Q: The target is a YtkA-like domain-containing protein from a Deltaproteobacteria bacterium: MTLAICSAAFGVESKPERVECDVHAGPCKAHISKTRVTMDIEPKPVKAMQDLTFTITFAGEKPVAPPYIDLGMPGMNMGKNQVILKPAGELIYRGEGVIVRCPSGRRTWKAKVTVPDVGSVEFVFDVIY

The starting design is a 72-residue minibinder: QIREMVLEILKELLKERPIDPNNVEEDYLYYFYRVYRRYKKNGISFDYLERIVYELFQEMLKKRLEELLKKQ

In silico complex, binder last:
């Protein structure tokens, strides 16, 4: 009799889906696993070098743990820059962050939304400098 | 003065993440966010902080490039 040890089924790292979004026109929408997730950034138009409010809204089940956002630019290692989110309603989480003007003039940024133990999605968008 | 305080932070960050002339954008953004975290609650405007960090970063980059040229 061979005992099967489940040693490779946990810790699978997959690349998050990337979703292009016009953050100036409205919220971004995607799925993390089976859950629909909306990210909205205010005020609009979304500009660098000012305080921005990030709102994450879920349709359906409330996450067990609060989501968080990692801000960055595609292809760059800028270290960890998180937007910490706090409950702002039963299915709504909100936090403050900033987009820094890149001296090259590149305006494409990303926000990786992570729901702990569930999954993540990367929203990719342009900001105004 | 705030400029001197930012310079001290940037000197510490240089030890952690040296300026690479091939990765200037990444290094600048890495530094800016870390200075910003330290001072965002001190009433400094974003424009003033951007000016100071950019000027000091350019001075440090220039010094680094001069050091590299001396070793050729």
């Amino acid at each position: 009799m061979t005992l099967a040890i489940c040693s490779a089924a946990f810790g699978v790292e997959s690349k998050p889906e990337r979703v292009e979004c016009d953050v100036h026109a409205g919220p971004c929408k995607a799925h993390i696993s089976k859950t629909r997730v909306t990210m909205d950034i205010e005020p609009k138009p979304v500009k660098a070098m000012q305080d921005l409010t990030f709102t994450i809204t879920f349709a359906g089940e409330k996450p067990v743990a609060p989501p968080y956002i990692d801000l960055g630019m595609p292809g760059m290692n800028m270290g960890k820059n998180q937007v910490i989110l706090k409950p702002a309603g039963e299915l709504i989480y909100r936090g403050e962050g900033v987009i820094v003007r890149c001296p090259s003039g590149r305006r494409t940024w990303k926000a990786k939304v992570t729901v702990p133990d569930v999954g993540s999605v990367e929203f990719v968008f342009d900001v105004i400098y | 003065q705030i400029r001197e305080m930012v310079l001290e932070i940037l000197k510490e960050l240089l030890k952690e993440r040296p300026i690479d002339p091939n990765n200037v954008e990444e290094d600048y953004l890495y530094y800016f966010y870390r200075v910003y975290r330290r001072y965002k609650k001190n009433g400094i405007s974003f424009d003033y902080l951007e000016r100071i960090v950019y000027e000091l970063f350019q001075e440090m980059l220039k010094k680094r490039l001069e050091e590299l040229l001396k070793k050729q």

How does it sit?

A: Every structure and binding effect here is computed, with no binder made or tested. The binder leans mainly on its second helix, where L29, F32, Y33 and Y36 cover a hydrophobic patch of target M49, M78, V98, V100 and W109. Binder R17, R34 and R37 hydrogen-bond to the target's backbone. From the third helix, F46 rests against target M49 and E50 forms a salt bridge with target R101.

Q: Is E25D+Y33L+E50Q harmful or helpful?

A: Very harmful, the predictions suggest, and no reliable pose emerges. Leucine cannot make Y33's hydrogen bond to the target's V98 backbone, and glutamine lacks the charge that paired E50 with target R101. Either might matter.

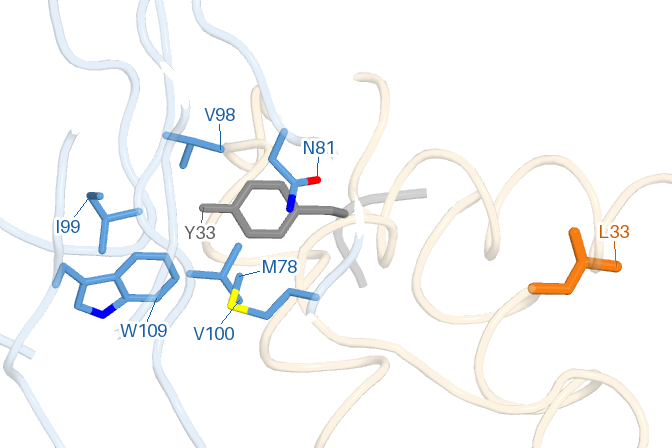
Y33L overlaid on the earlier pose near target M78, V98 and W109, with the old side chain gray, the new orange and target residues blue. In every panel, a dashed line is a polar contact in that particular model; the text goes by what most predictions agree on, which may be fewer bonds.

Q: Does R17V+E25I+Y36R+E50D do anything to binding?

A: Yes, it is predicted to weaken it greatly, leaving the pose uncertain. Valine cannot keep R17's bond to target N77, isoleucine cannot pair with target R106, and arginine brings charge toward hydrophobic target V98.

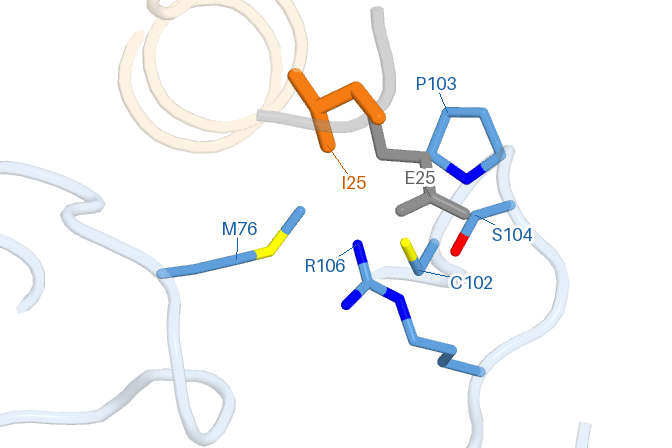
E25I beside target M76, C102 and R106.

Q: Would L29A+R34Q+F46I+E50K bind any differently from the best design so far?

A: Yes, far more weakly in the prediction, with no dependable placement. Alanine probably leaves a gap where L29 met target M78, V100 and C102, while lysine would face the like charge of target R101.

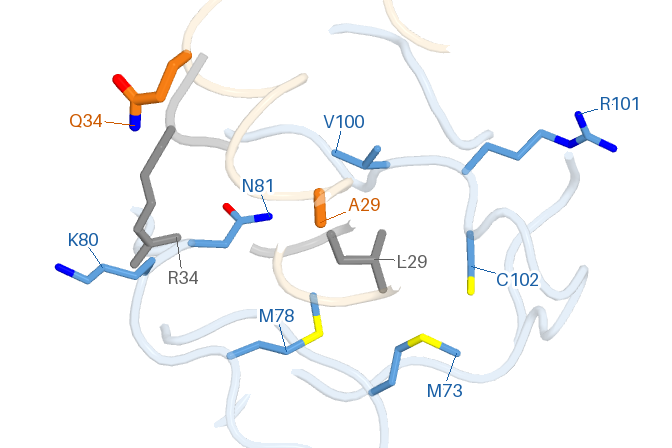
L29A+R34Q near target M78, K80 and V100.

Q: Does D27S+R37K+F46L weaken or strengthen the grip?

A: It strengthens the modelled grip and becomes the best design so far. K37 keeps the bond to the target's K80 backbone, L46 still packs against target M49 and Q50, and S27 makes no steady contact. Binder E26 gains a bond to the target's N77 backbone and L29 reaches target M76, so the helix may sit better.

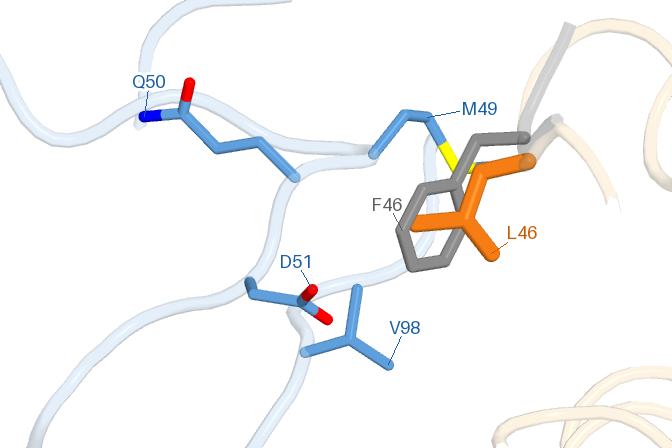
F46L beside target M49, Q50 and V98.

Q: How would binding shift with E25G+D47L+E50Y?

A: It is expected to weaken sharply. G25 and L47 hardly reach the target. Y50 packs against target R101 and bonds to its backbone, but the salt bridges to target R101 and R106 are gone, and some hydrophobic packing slips too.

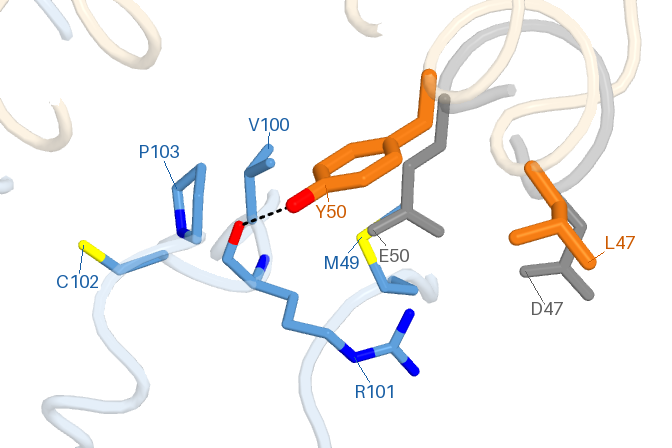
E50Y+D47L near target M49, V100 and R101.

Q: Does Y33R+R34Y+D47G+E50L hurt or help?

A: It hurts badly in the prediction, and no trustworthy pose remains. Arginine would put charge against target V100 and W109, while the side chains that bonded to target M78, K80 and R101 are replaced.

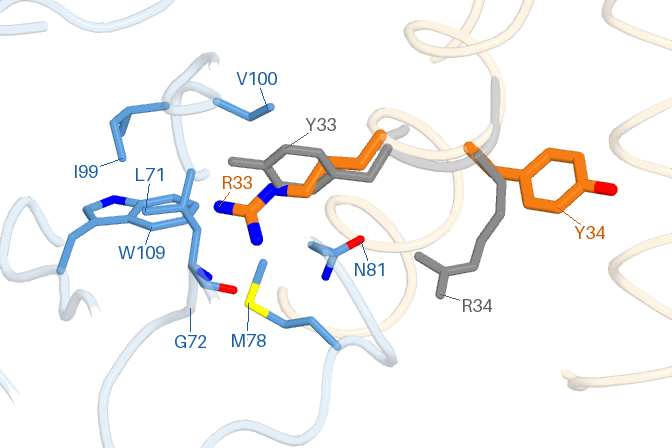
Y33R+R34Y overlaid on the earlier pose near target M78, V100 and W109.

Q: Does F32E+Y36W+L46P affect binding at all?

A: Yes, predicted binding drops steeply, without a credible pose. Glutamate is a poor match for target M49 and V100, which F32 covered, and proline may disturb the binder's third helix.

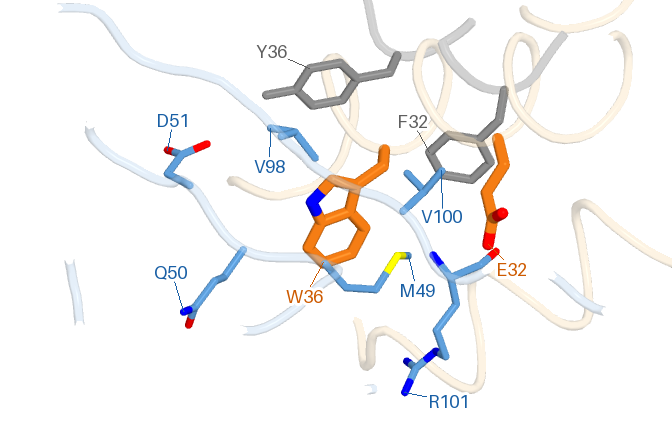
F32E+Y36W near target M49, V98 and V100.

Q: Would E25D+K37G+L46I bind differently?

A: No, essentially no differently as modelled, so it is not kept. D25 trades the salt bridge with target R106 for hydrogen bonds to target S104. G37 loses the bond to target K80, and I46 holds target M49 but not Q50. Binder L29 gains target M73 and W109, perhaps offsetting the losses.

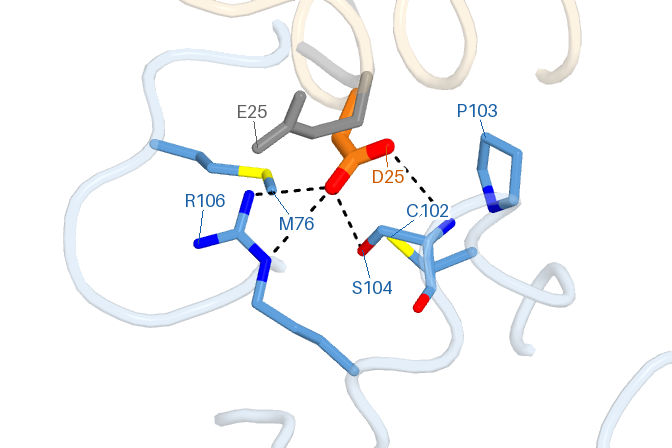
E25D beside target P103, S104 and R106.

Q: Does R17Y+Y33L+R34W loosen or tighten the hold?

A: It loosens the predicted hold greatly, and the binder shifts. L33 keeps some packing but loses target W109 and the tyrosine's hydrogen bonds. Neither Y17 nor W34 makes steady contact, suggesting that these rings cannot replace the arginines' bonds to the target's backbone.

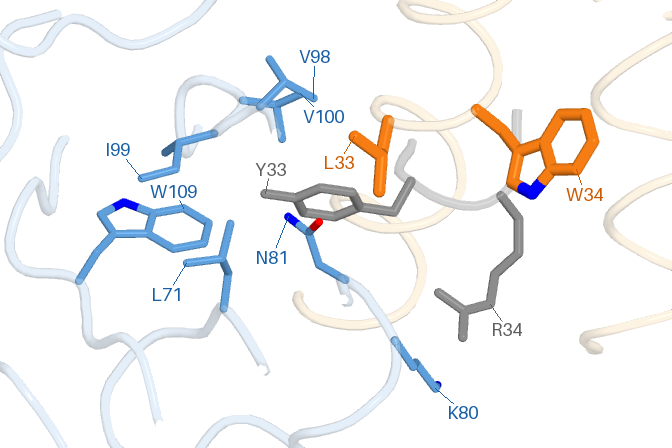
Y33L+R34W near target K80, V100 and W109.

Q: What would E26D+Y33T+R34N do to binding?

A: It would likely weaken it a great deal, by the predictions. D26 preserves the contacts with target M76 and N77. But T33 touches only target N81, and N34 seems too short to reach the target's backbone at M78 and K80.

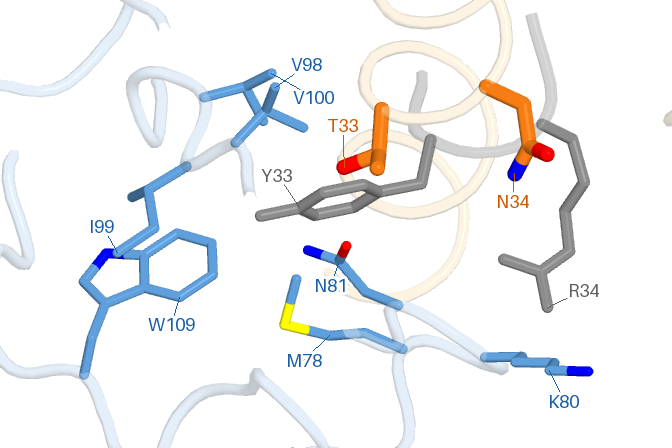
Y33T+R34N near target M78, K80 and N81.

Q: Is Q1S+L14A+E25S+Y36V harmful or helpful?

A: Helpful, according to the predictions, and it is carried forward. S25 gives up the salt bridge with target R106, V36 no longer holds target V98, and binder positions 1 and 14 lie outside the interface. New salt bridges join binder K40 to target D51 and binder D47 to target R101. Smaller side chains may let those pairs close, though no single change can be credited.

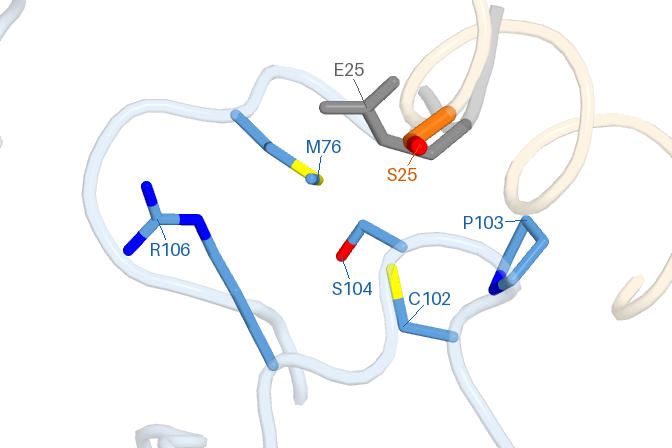
E25S beside target M76, S104 and R106.

Q: Does E26A+Y28F+F32R+R34T do anything to binding?

A: Yes, it weakens computed binding severely, and the pose is unresolved. Binder E26 and R34 had bonded to the target's backbone, which alanine cannot do and threonine probably cannot reach. Arginine also puts charge beside target M49 and V100.

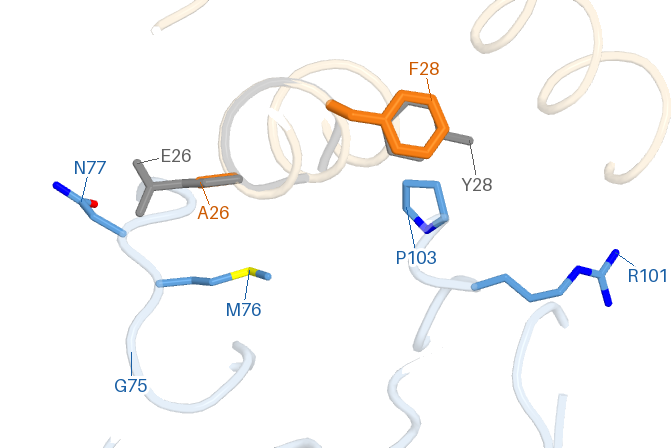
E26A+Y28F overlaid on the earlier pose near target M76, N77 and P103.

Q: Would I2A+Y33N+L65I bind differently from the best design so far?

A: Yes, more weakly in the model. Only position 33 touches the target. Asparagine bonds to target G79 and N81 but gives up the ring's packing against target M78, V98, V100 and W109. The other changes could affect the binder's own fold.

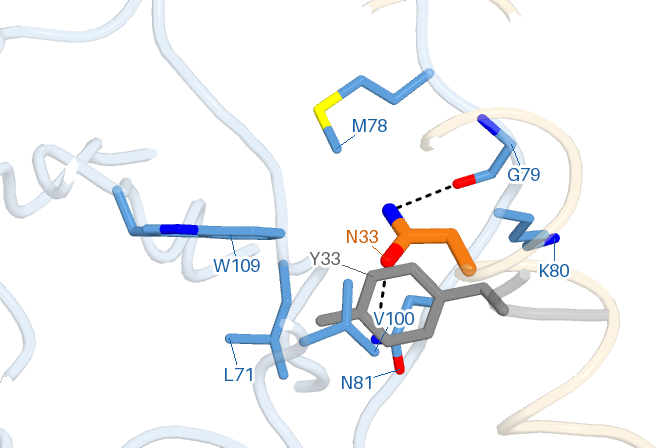
Y33N near target G79, N81 and W109.

Q: Does F32M+Y33N+Y39L weaken or strengthen the grip?

A: It strengthens the predicted grip and is kept. M32 covers target M49 and V100 as phenylalanine did, N33 touches only target N81, and L39 makes no steady contact. Binder L29 now reaches target W109 and V36 meets target V98, apparently taking over some of the tyrosine's packing. Y33N appears in the previous step too, so the accompanying changes matter.

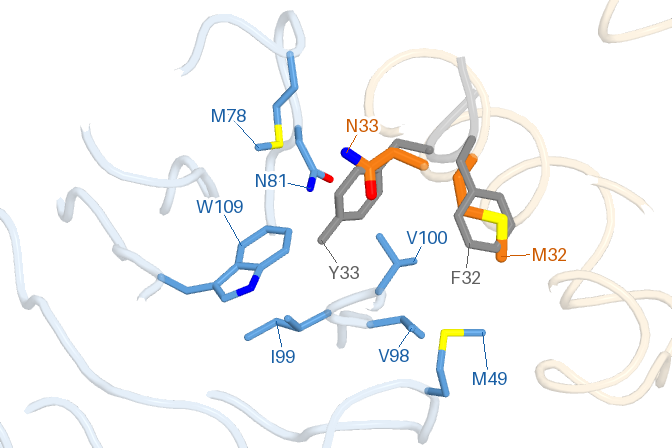
Y33N+F32M near target M49, N81 and V100.

Q: How would binding shift with R17K+R34E+L46Y?

A: It is predicted to weaken. Y46 adds a hydrogen bond to target D51, but K17 and E34 lose the arginines' backbone bonds and only graze the target. Glutamate cannot donate such bonds, which may be part of the cost.

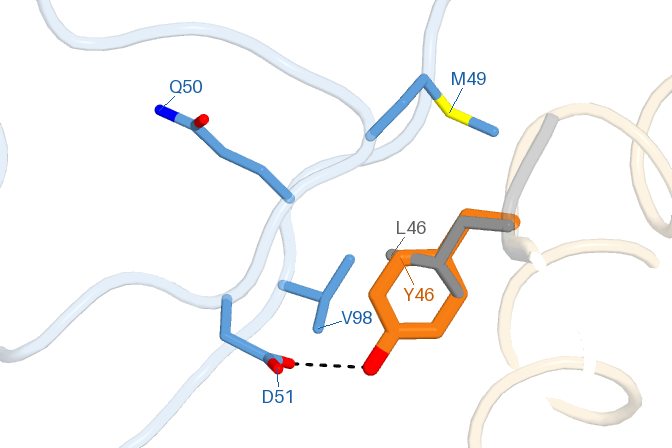
L46Y beside target M49, Q50 and D51.

Q: Does M32H+D47K+E50K hurt or help?

A: It hurts greatly, as computed, with no convincing pose. The acids that paired with target R101 turn positive and would probably repel it. Histidine also brings polarity to target M49 and V100.

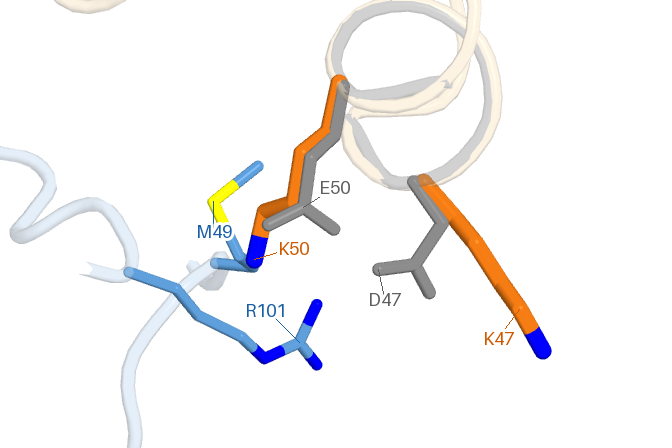
E50K+D47K overlaid on the earlier pose near target M49 and R101.

Q: Does L29R+V36Y+D47F affect binding?

A: Yes, expected binding falls sharply, and the placement is unclear. L29 nestled among target M76, M78, C102, P103 and W109, an unwelcoming place for arginine's charge. Phenylalanine cannot keep D47's salt bridge with target R101.

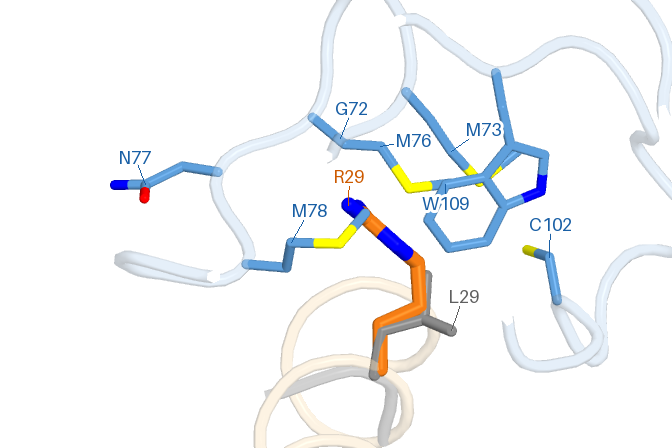
L29R overlaid on the earlier pose near target M76, M78 and W109.

Q: Would R34Q+K40H+L46N bind any differently?

A: Yes, much more weakly in the prediction. Q34 keeps the backbone bond to target K80 but not M78, and H40 touches target D51 without a salt bridge. N46 gains hydrogen bonds but leaves target V98. Binder D47 also loses target R101, so the new bonds seem a poor trade.

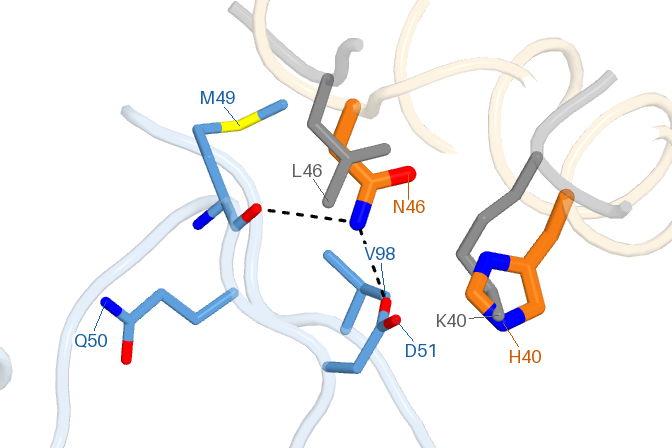
L46N+K40H near target M49, D51 and V98.

Q: Which design is best overall?

A: The one that combines D27S+R37K+F46L, Q1S+L14A+E25S+Y36V and F32M+Y33N+Y39L. Its predicted binding is far better than the starting design's, and its interface is modelled with confidence.

Its sequence is: SIREMVLEILKELAKERPIDPNNVSESYLYYMNRVVKRLKKNGISLDYLERIVYELFQEMLKKRLEELLKKQ

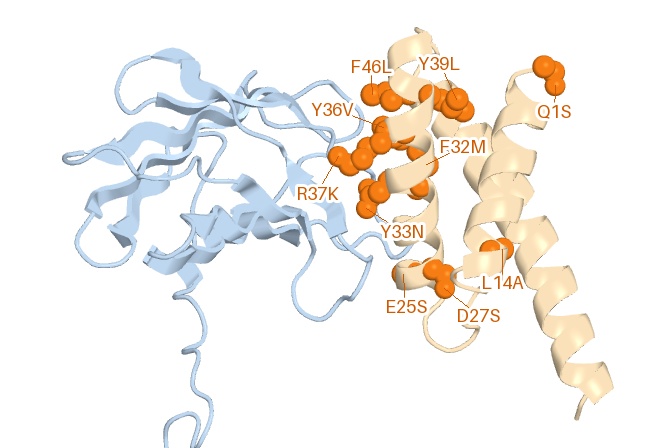
The final complex, with the target pale blue, the binder pale orange and side chains that differ from the start as orange spheres.

Q: What does this target want from a binder?

A: The predictions favor a hydrophobic center: binder L29 against target M78 and W109, M32 against target M49 and V100, and the compact V36 and L46 by target V98. Around it, they favor R17, E26 and R34 bonding to the target's backbone from N77 to K80, K40 pairing with target D51, and acids at binder positions 47 and 50 facing target R101. Binder position 25 can be small, and 33 can be asparagine when its neighbors supply the packing.

They disfavor charge at binder positions 29 and 32, positive residues facing target R101, and proline at 46. Every step replacing binder R34 or E50 is predicted to bind worse, although changes always come in groups, so each residue's share remains an inference.